Nanobody mutations against a FeoA-like protein

The starting design is a 116-residue nanobody (VHH) that sits on a ferrous iron transporter FeoA-like domain-containing protein from Chloroflexota, using all three of its binding loops (CDRs).

Starting design: QLQLVESGGGLVQAGGSMRLSCAASGSVINDIMGWHRQAPGKQRELVAAILGGRTKYDDSVKGRFTISRDNTKNTVYLQMNSLKVEDTAVYYCARISKDWISPIYWGQGTQVTVSS

Target: MLKDVNSTENNGKTRLSEIKNGIQVRIASFEGEPDYRLKLNRYGLFQGDLVRVVRHAPFDGPVLLEVRGMEIALGRGIAANILVEVPACDLP

Numbering is sequential along each chain. Binder I32 in CDR1 and A49, L51, R54 and K56 in CDR2 gather around F59, in a target loop. CDR3 runs along the target strand E71 to L74 and reaches a helical patch formed by target Y36, K39, L40, Y43 and I78.

All structures, and all gains or losses in binding, are computed rather than measured. Each design is made from the baseline, the best design so far, and its mutations are dropped unless stated otherwise. Mutations are always in the binder.

1. I32 in CDR1 rests against target F59. Is predicted binding tighter or looser after I32D? Result: Looser. No reliable pose emerges. A likely reason is that aspartate, being charged, is costly to remove from water and a poor partner for an aromatic face.

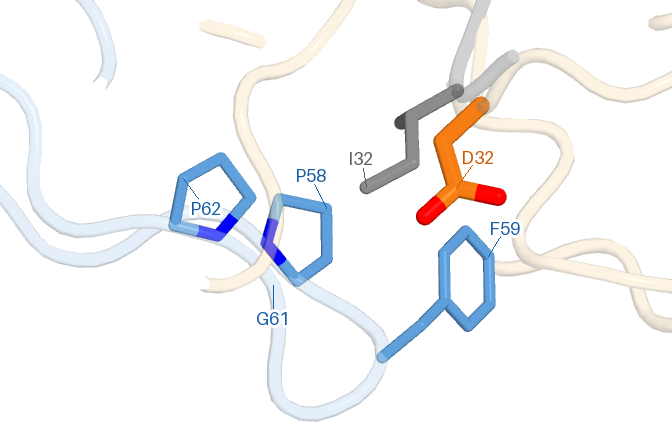
I32D laid onto the baseline pose near target P58 and F59, with the old side chain gray, the new one orange and target residues blue. Here and below, any dashes link polar atoms that lie close in one sampled model; a bond that most other predictions lack is treated as absent in the text.

2. I101 in CDR3 nestles among target K39, L40, Y43 and L74. Is I101D a predicted improvement over the baseline? Result: No, it's a step backward. The binder cannot be placed with confidence. Although target K39 offers a positive charge nearby, this largely nonpolar pocket probably disfavors a carboxylate.

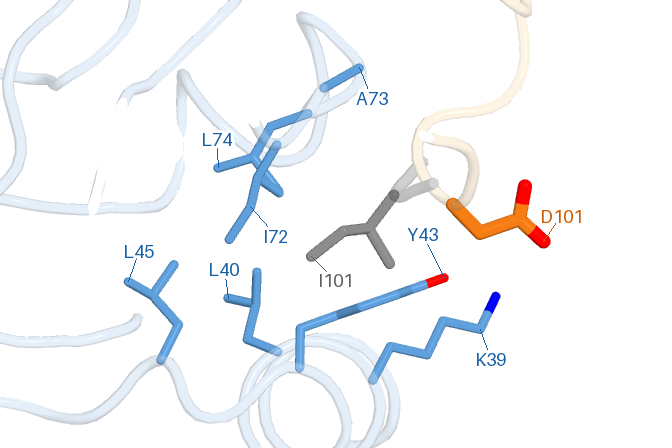
I101D with target K39, L40, Y43 and L74.

3. Does I101V, at the same isoleucine among target K39, L40, Y43 and L74, weaken or strengthen modelled binding? Result: Neither; it's about steady. Valine keeps target Y43 and L74 but gives up K39 and L40, and binder P103 loses target Y43. Hydrophobic character seems to matter more here than the extra carbon. I101 stays.

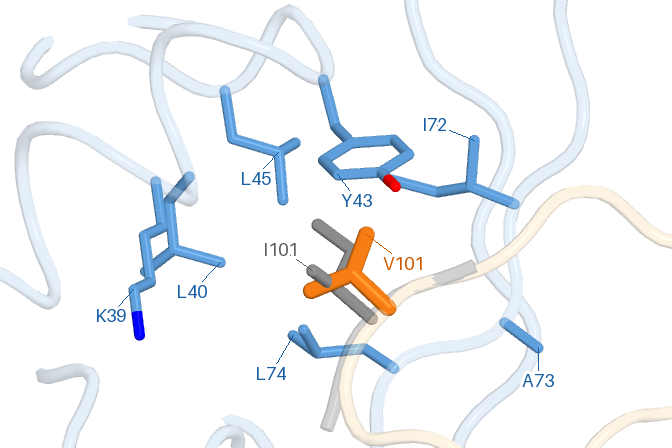
I101V with target K39, L40, Y43 and L74.

4. W100 in CDR3 touches target Y36, K39 and I78 and shares a backbone hydrogen bond with target G75. How does predicted binding shift, if at all, with W100P? Result: It shifts upward, and W100P joins the baseline. Proline keeps all of these contacts but K39, and binder I101 now reaches target Y36. The proline ring restricts the backbone and may hold the loop in a shape that suits the helical patch.

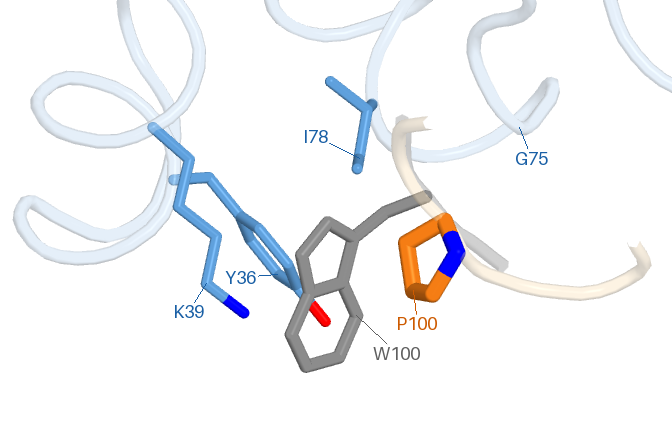
W100P with target Y36, K39, G75 and I78.

5. I104 in CDR3 lies against target strand residues L64, E71 and I72. Tighter or looser predicted binding after I104V? Result: Tighter, and I104V is carried forward. Valine touches target E71 and forms a backbone hydrogen bond with it. Binder A49 gains target P58, while binder W106 loses its hydrogen bond to E71. The shorter side chain may let the two backbones settle together more easily.

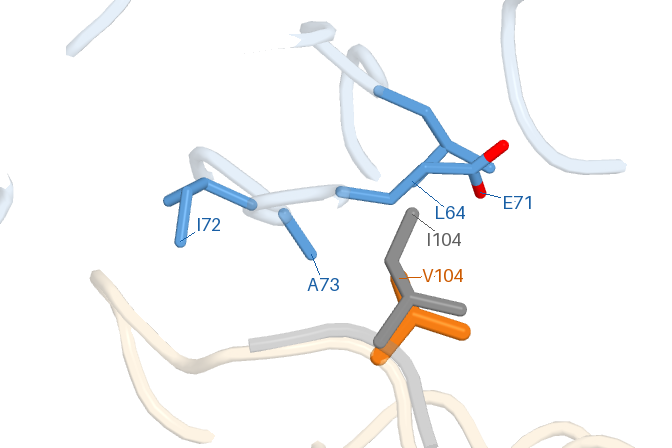
I104V with target L64, E71, I72 and A73.

6. V104 now meets target E71 through both packing and backbone pairing. Is V104D expected to improve on the baseline? Result: No, it's a large step backward. There is no dependable pose to inspect, but aspartate would put a negative charge beside that glutamate, and it favors strand geometry less than valine does.

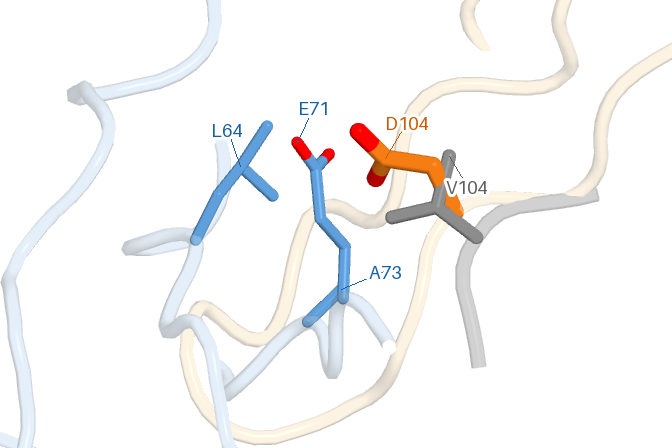
V104D laid onto the baseline pose near target L64, E71 and A73.

7. L51 in CDR2 leans on target F59, and S102 in CDR3 pairs its backbone with target A73. Does L51M+S102Y weaken or strengthen predicted binding? Result: It weakens it greatly. Both contacts persist, and tyrosine adds packing against A73. Binder A49, however, loses target P58 and F59, and binder I101 loses a backbone hydrogen bond to target K39. The new side chains may nudge the binder out of position, though their effects cannot be separated.

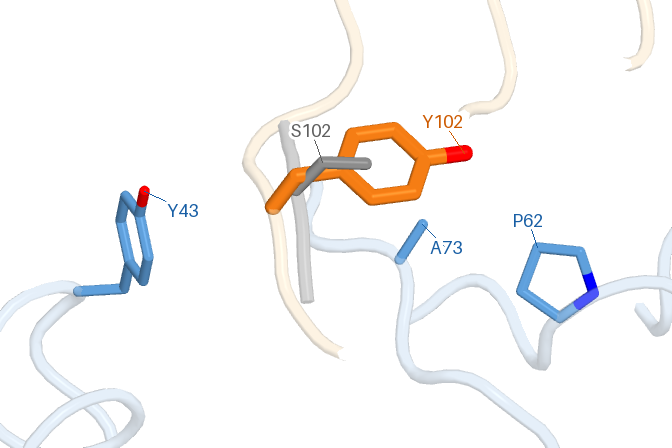
S102Y with target Y43, P62 and A73.

8. K56 in CDR2 touches target F59, while K98 in CDR3 has no consistent partner. How does computed binding shift, if at all, with K56Y+K98L? Result: It shifts upward, and both mutations enter the baseline. Y56 covers target P58 and F59, whereas L98 only grazes target P62. Binder L46 gains target P58 and V104 gains target I72, while A49 loses target P58 and I101 its backbone hydrogen bond to target K39. An aromatic ring against proline and phenylalanine is a plausible benefit, but neither mutation is tested alone.

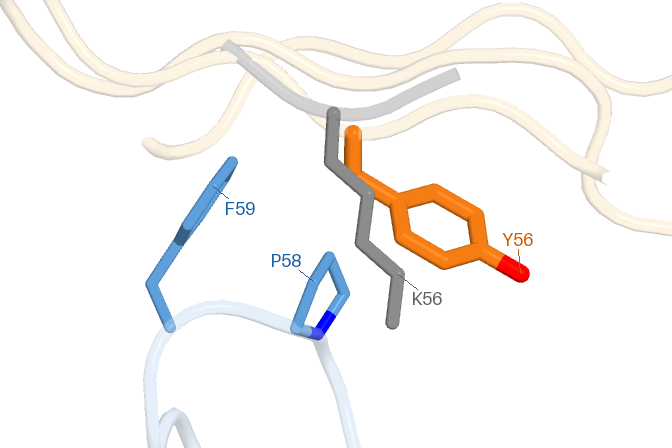
K56Y with target P58 and F59.

9. L51 remains in the cluster around target F59. Is modelled binding tighter or looser after L51V? Result: Much looser. Valine still touches F59, and binder I101 gains target L74, so the contacts do not explain the drop. Branching close to the backbone may fit this spot poorly.

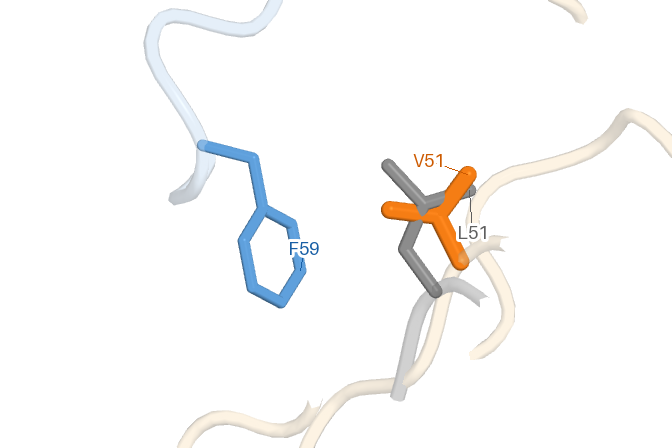
L51V with target F59.

10. In CDR3, P100 touches target Y36 and I78 and bonds to the G75 backbone, and P103 rests on target Y43. Is P100L+P103T a predicted improvement? Result: No, it's a long way backward. Leucine preserves the contacts of position 100, but threonine only brushes target Y43, E71 and I72, and binder I101 trades target Y36 for L74. Removing both prolines may leave the loop too flexible, with the share of each unknown.

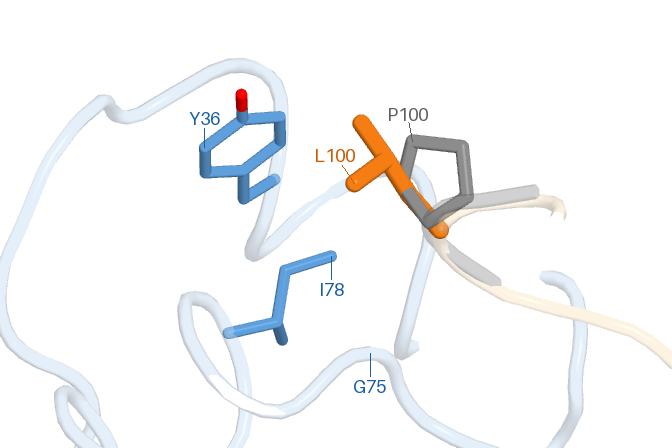
P100L with target Y36, G75 and I78.

11. Does L51G, which removes the leucine side chain lying against target F59, weaken or strengthen computed binding? Result: It weakens it. Glycine hardly reaches F59, although binder L98 now settles against target P62. Lost nonpolar packing is a likely cost. Yet valine fares worse than glycine here, so size alone cannot explain the preference for leucine.

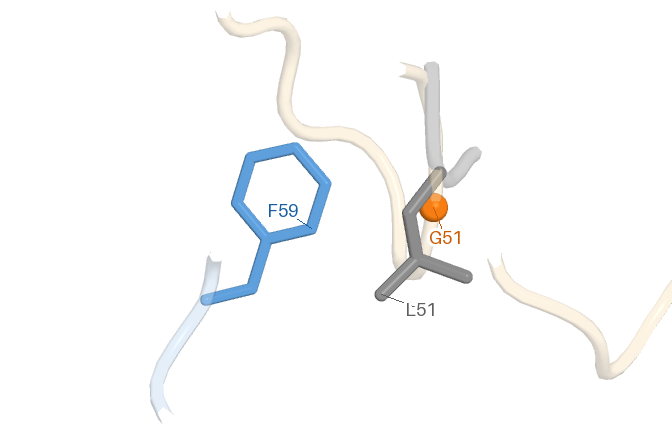
L51G with target F59.

12. T55 in CDR2 only skims target F59, and I96 in CDR3 sits on target P62 and L64. How does predicted binding shift, if at all, with T55F+I96Y? Result: It shifts sharply downward. F55 remains marginal, Y96 keeps target L64 but exchanges P62 for A57, and binder I101 gains target L74. Tyrosine may be too bulky for the isoleucine's seat, though T55F could also contribute.

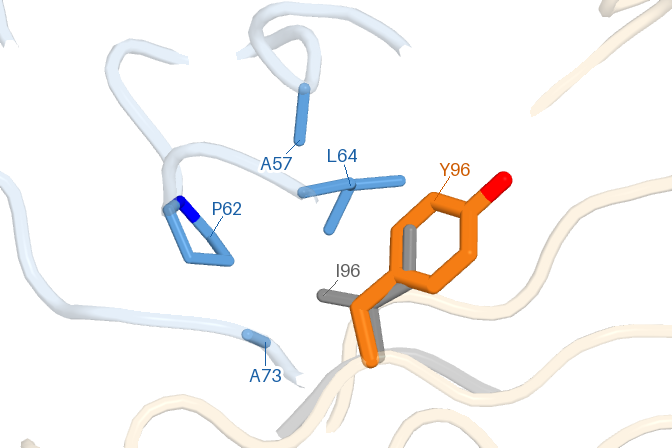
I96Y with target A57, P62, L64 and A73.

13. I32 and L51 both press against target F59. Tighter or looser predicted binding after I32V+L51I? Result: Much looser. The complex has no trustworthy pose, even though both swaps are chemically mild. Isoleucine branches near the backbone as valine does, so the result echoes L51V, but shortening I32 may matter too.

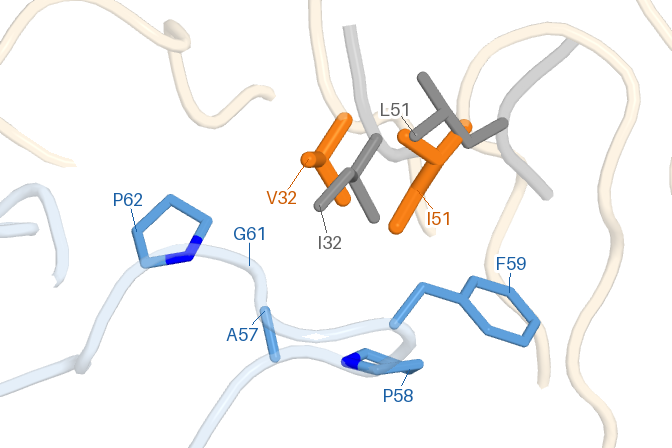
I32V+L51I with target P58, F59 and P62.

14. L98 lightly touches target P62, while P100 meets target Y36, I78 and the G75 backbone. Is L98K+P100D expected to bind better than the baseline? Result: No, it's a large step backward. D100 keeps the backbone bond and forms a salt bridge with target K39, but loses Y36 and I78. K98 grazes target P62 and G75. Binder R44 loses its salt bridge to target E71, and V104 loses target I72. The new charge pair probably cannot repay the lost packing, although L98K is not isolated.

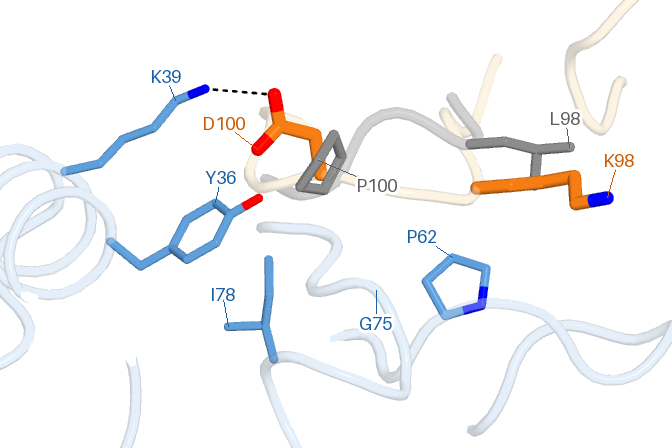
L98K+P100D with target Y36, K39, P62, G75 and I78.

15. S102 holds target A73 through a hydrogen bond between backbones. Does S102G weaken or strengthen modelled binding? Result: It weakens it greatly. The hydrogen bond survives and binder I101 gains target L74, but the salt bridge from binder R44 to target E71 disappears. The local contacts explain little. Glycine's flexibility may make this stretch of CDR3 harder to hold in an extended shape.

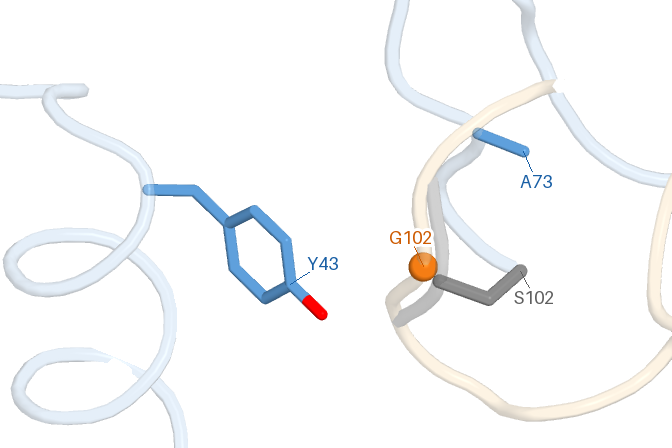
S102G with target Y43 and A73.

16. A49 in CDR2 touches target F59, and I96 touches target P62 and L64. How does computed binding shift, if at all, with A49H+I96M? Result: It shifts far downward. No pose is certain enough to read contacts from. Histidine may crowd the space around F59, flexible methionine may fit less snugly than isoleucine, or both.

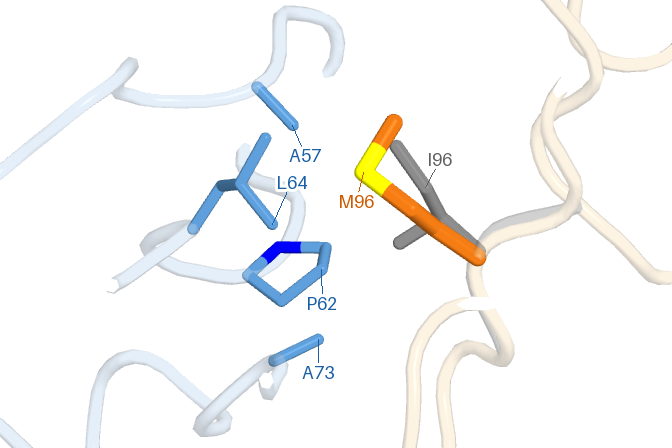
I96M with target A57, P62, L64 and A73.

17. A49 sits beside target F59, and V104 lies along target E71, I72 and A73. Is predicted binding tighter or looser after A49F+V104I? Result: Much looser. F49 touches target P58 and F59, while binder L46 loses P58. I104 keeps the backbone bond to target E71 and swaps target A73 for L64. Design 5 already favors valine at 104, and the large ring at 49 may add crowding.

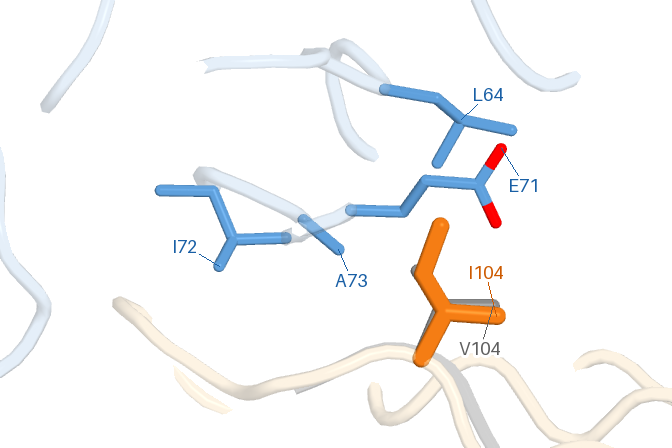
V104I with target L64, E71, I72 and A73.

18. I96 covers target P62 and L64, and I101 contacts target Y36, K39, L40, Y43 and I78. Is I96N+I101Y a predicted improvement over the baseline? Result: No, it's a major step backward. The binder finds no convincing placement. Asparagine brings a polar group to a nonpolar surface and tyrosine may overfill the helical pocket, so either could be responsible.

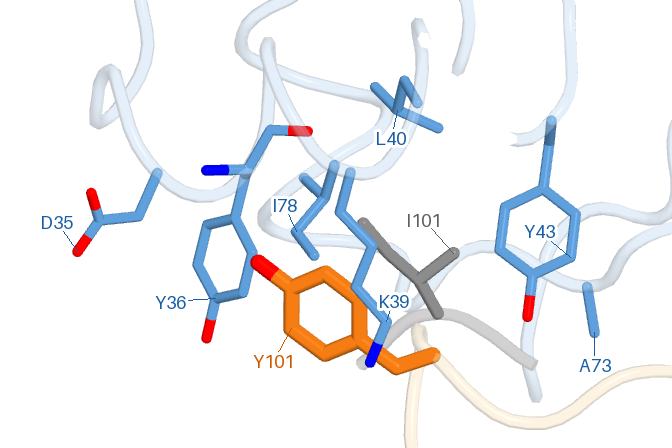
I101Y laid onto the baseline pose near target Y36, K39, L40, Y43 and I78.

19. R54 in CDR2 lies against target F59, and P100 meets target Y36, I78 and the G75 backbone. Does R54V+P100F weaken or strengthen predicted binding? Result: It weakens it greatly. V54 retains F59, and F100 keeps I78 and G75 but trades target Y36 for K39. Binder I101 also loses Y36, and R44 loses its salt bridge to target E71. F100 resembles the starting tryptophan, which fits a preference for proline, though R54V may share the cost.

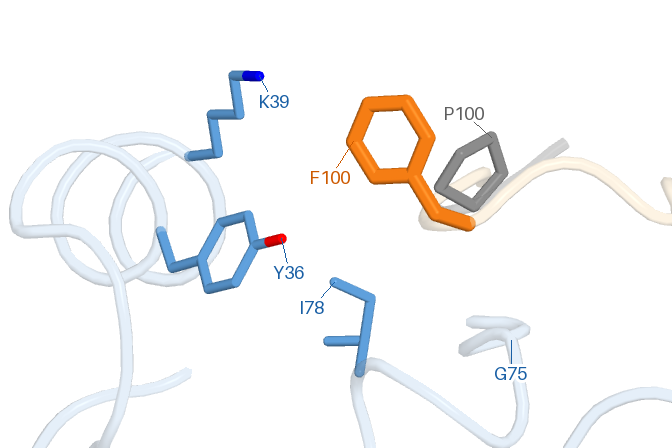
P100F with target Y36, K39, G75 and I78.

The best overall is design 8, which carries K56Y+K98L+W100P+I104V. It is predicted to bind far better than the start, and its interface is modelled with confidence.

Final design: QLQLVESGGGLVQAGGSMRLSCAASGSVINDIMGWHRQAPGKQRELVAAILGGRTYYDDSVKGRFTISRDNTKNTVYLQMNSLKVEDTAVYYCARISLDPISPVYWGQGTQVTVSS

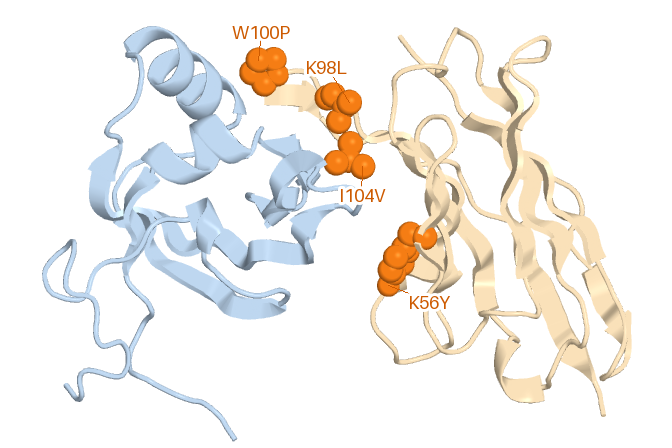
The final complex, with the target pale blue, the binder pale orange and side chains that differ from the start as orange spheres.

Around target P58 and F59, the predictions favor a closely fitted, mostly nonpolar cradle made of binder I32, A49, L51, R54 and Y56, supported by framework L46. Leucine is preferred at 51 over both valine and glycine. Tyrosine at 56 is favored together with leucine at 98, and both designs that enlarge A49 fare poorly, each with a second mutation.

Along the target strands and helices, they favor a firm CDR3 with compact side chains. Binder I96 covers target P62 and L64, proline at 100 meets target Y36 and I78, and isoleucine or valine at 101 sits against target Y43, as does P103 in the final design. Binder P100, S102 and V104 pair their backbones with target G75, A73 and E71, and framework R44 and W106 also meet E71.

The predictions argue against aspartate at binder positions 32, 101 and 104 and against glycine at 102. Less directly, from paired mutations, they also argue against removing the CDR3 prolines or putting aromatic rings at 96, 101 or 102. They favor side chains that fit and preserve the loop's shape over those that simply add contacts.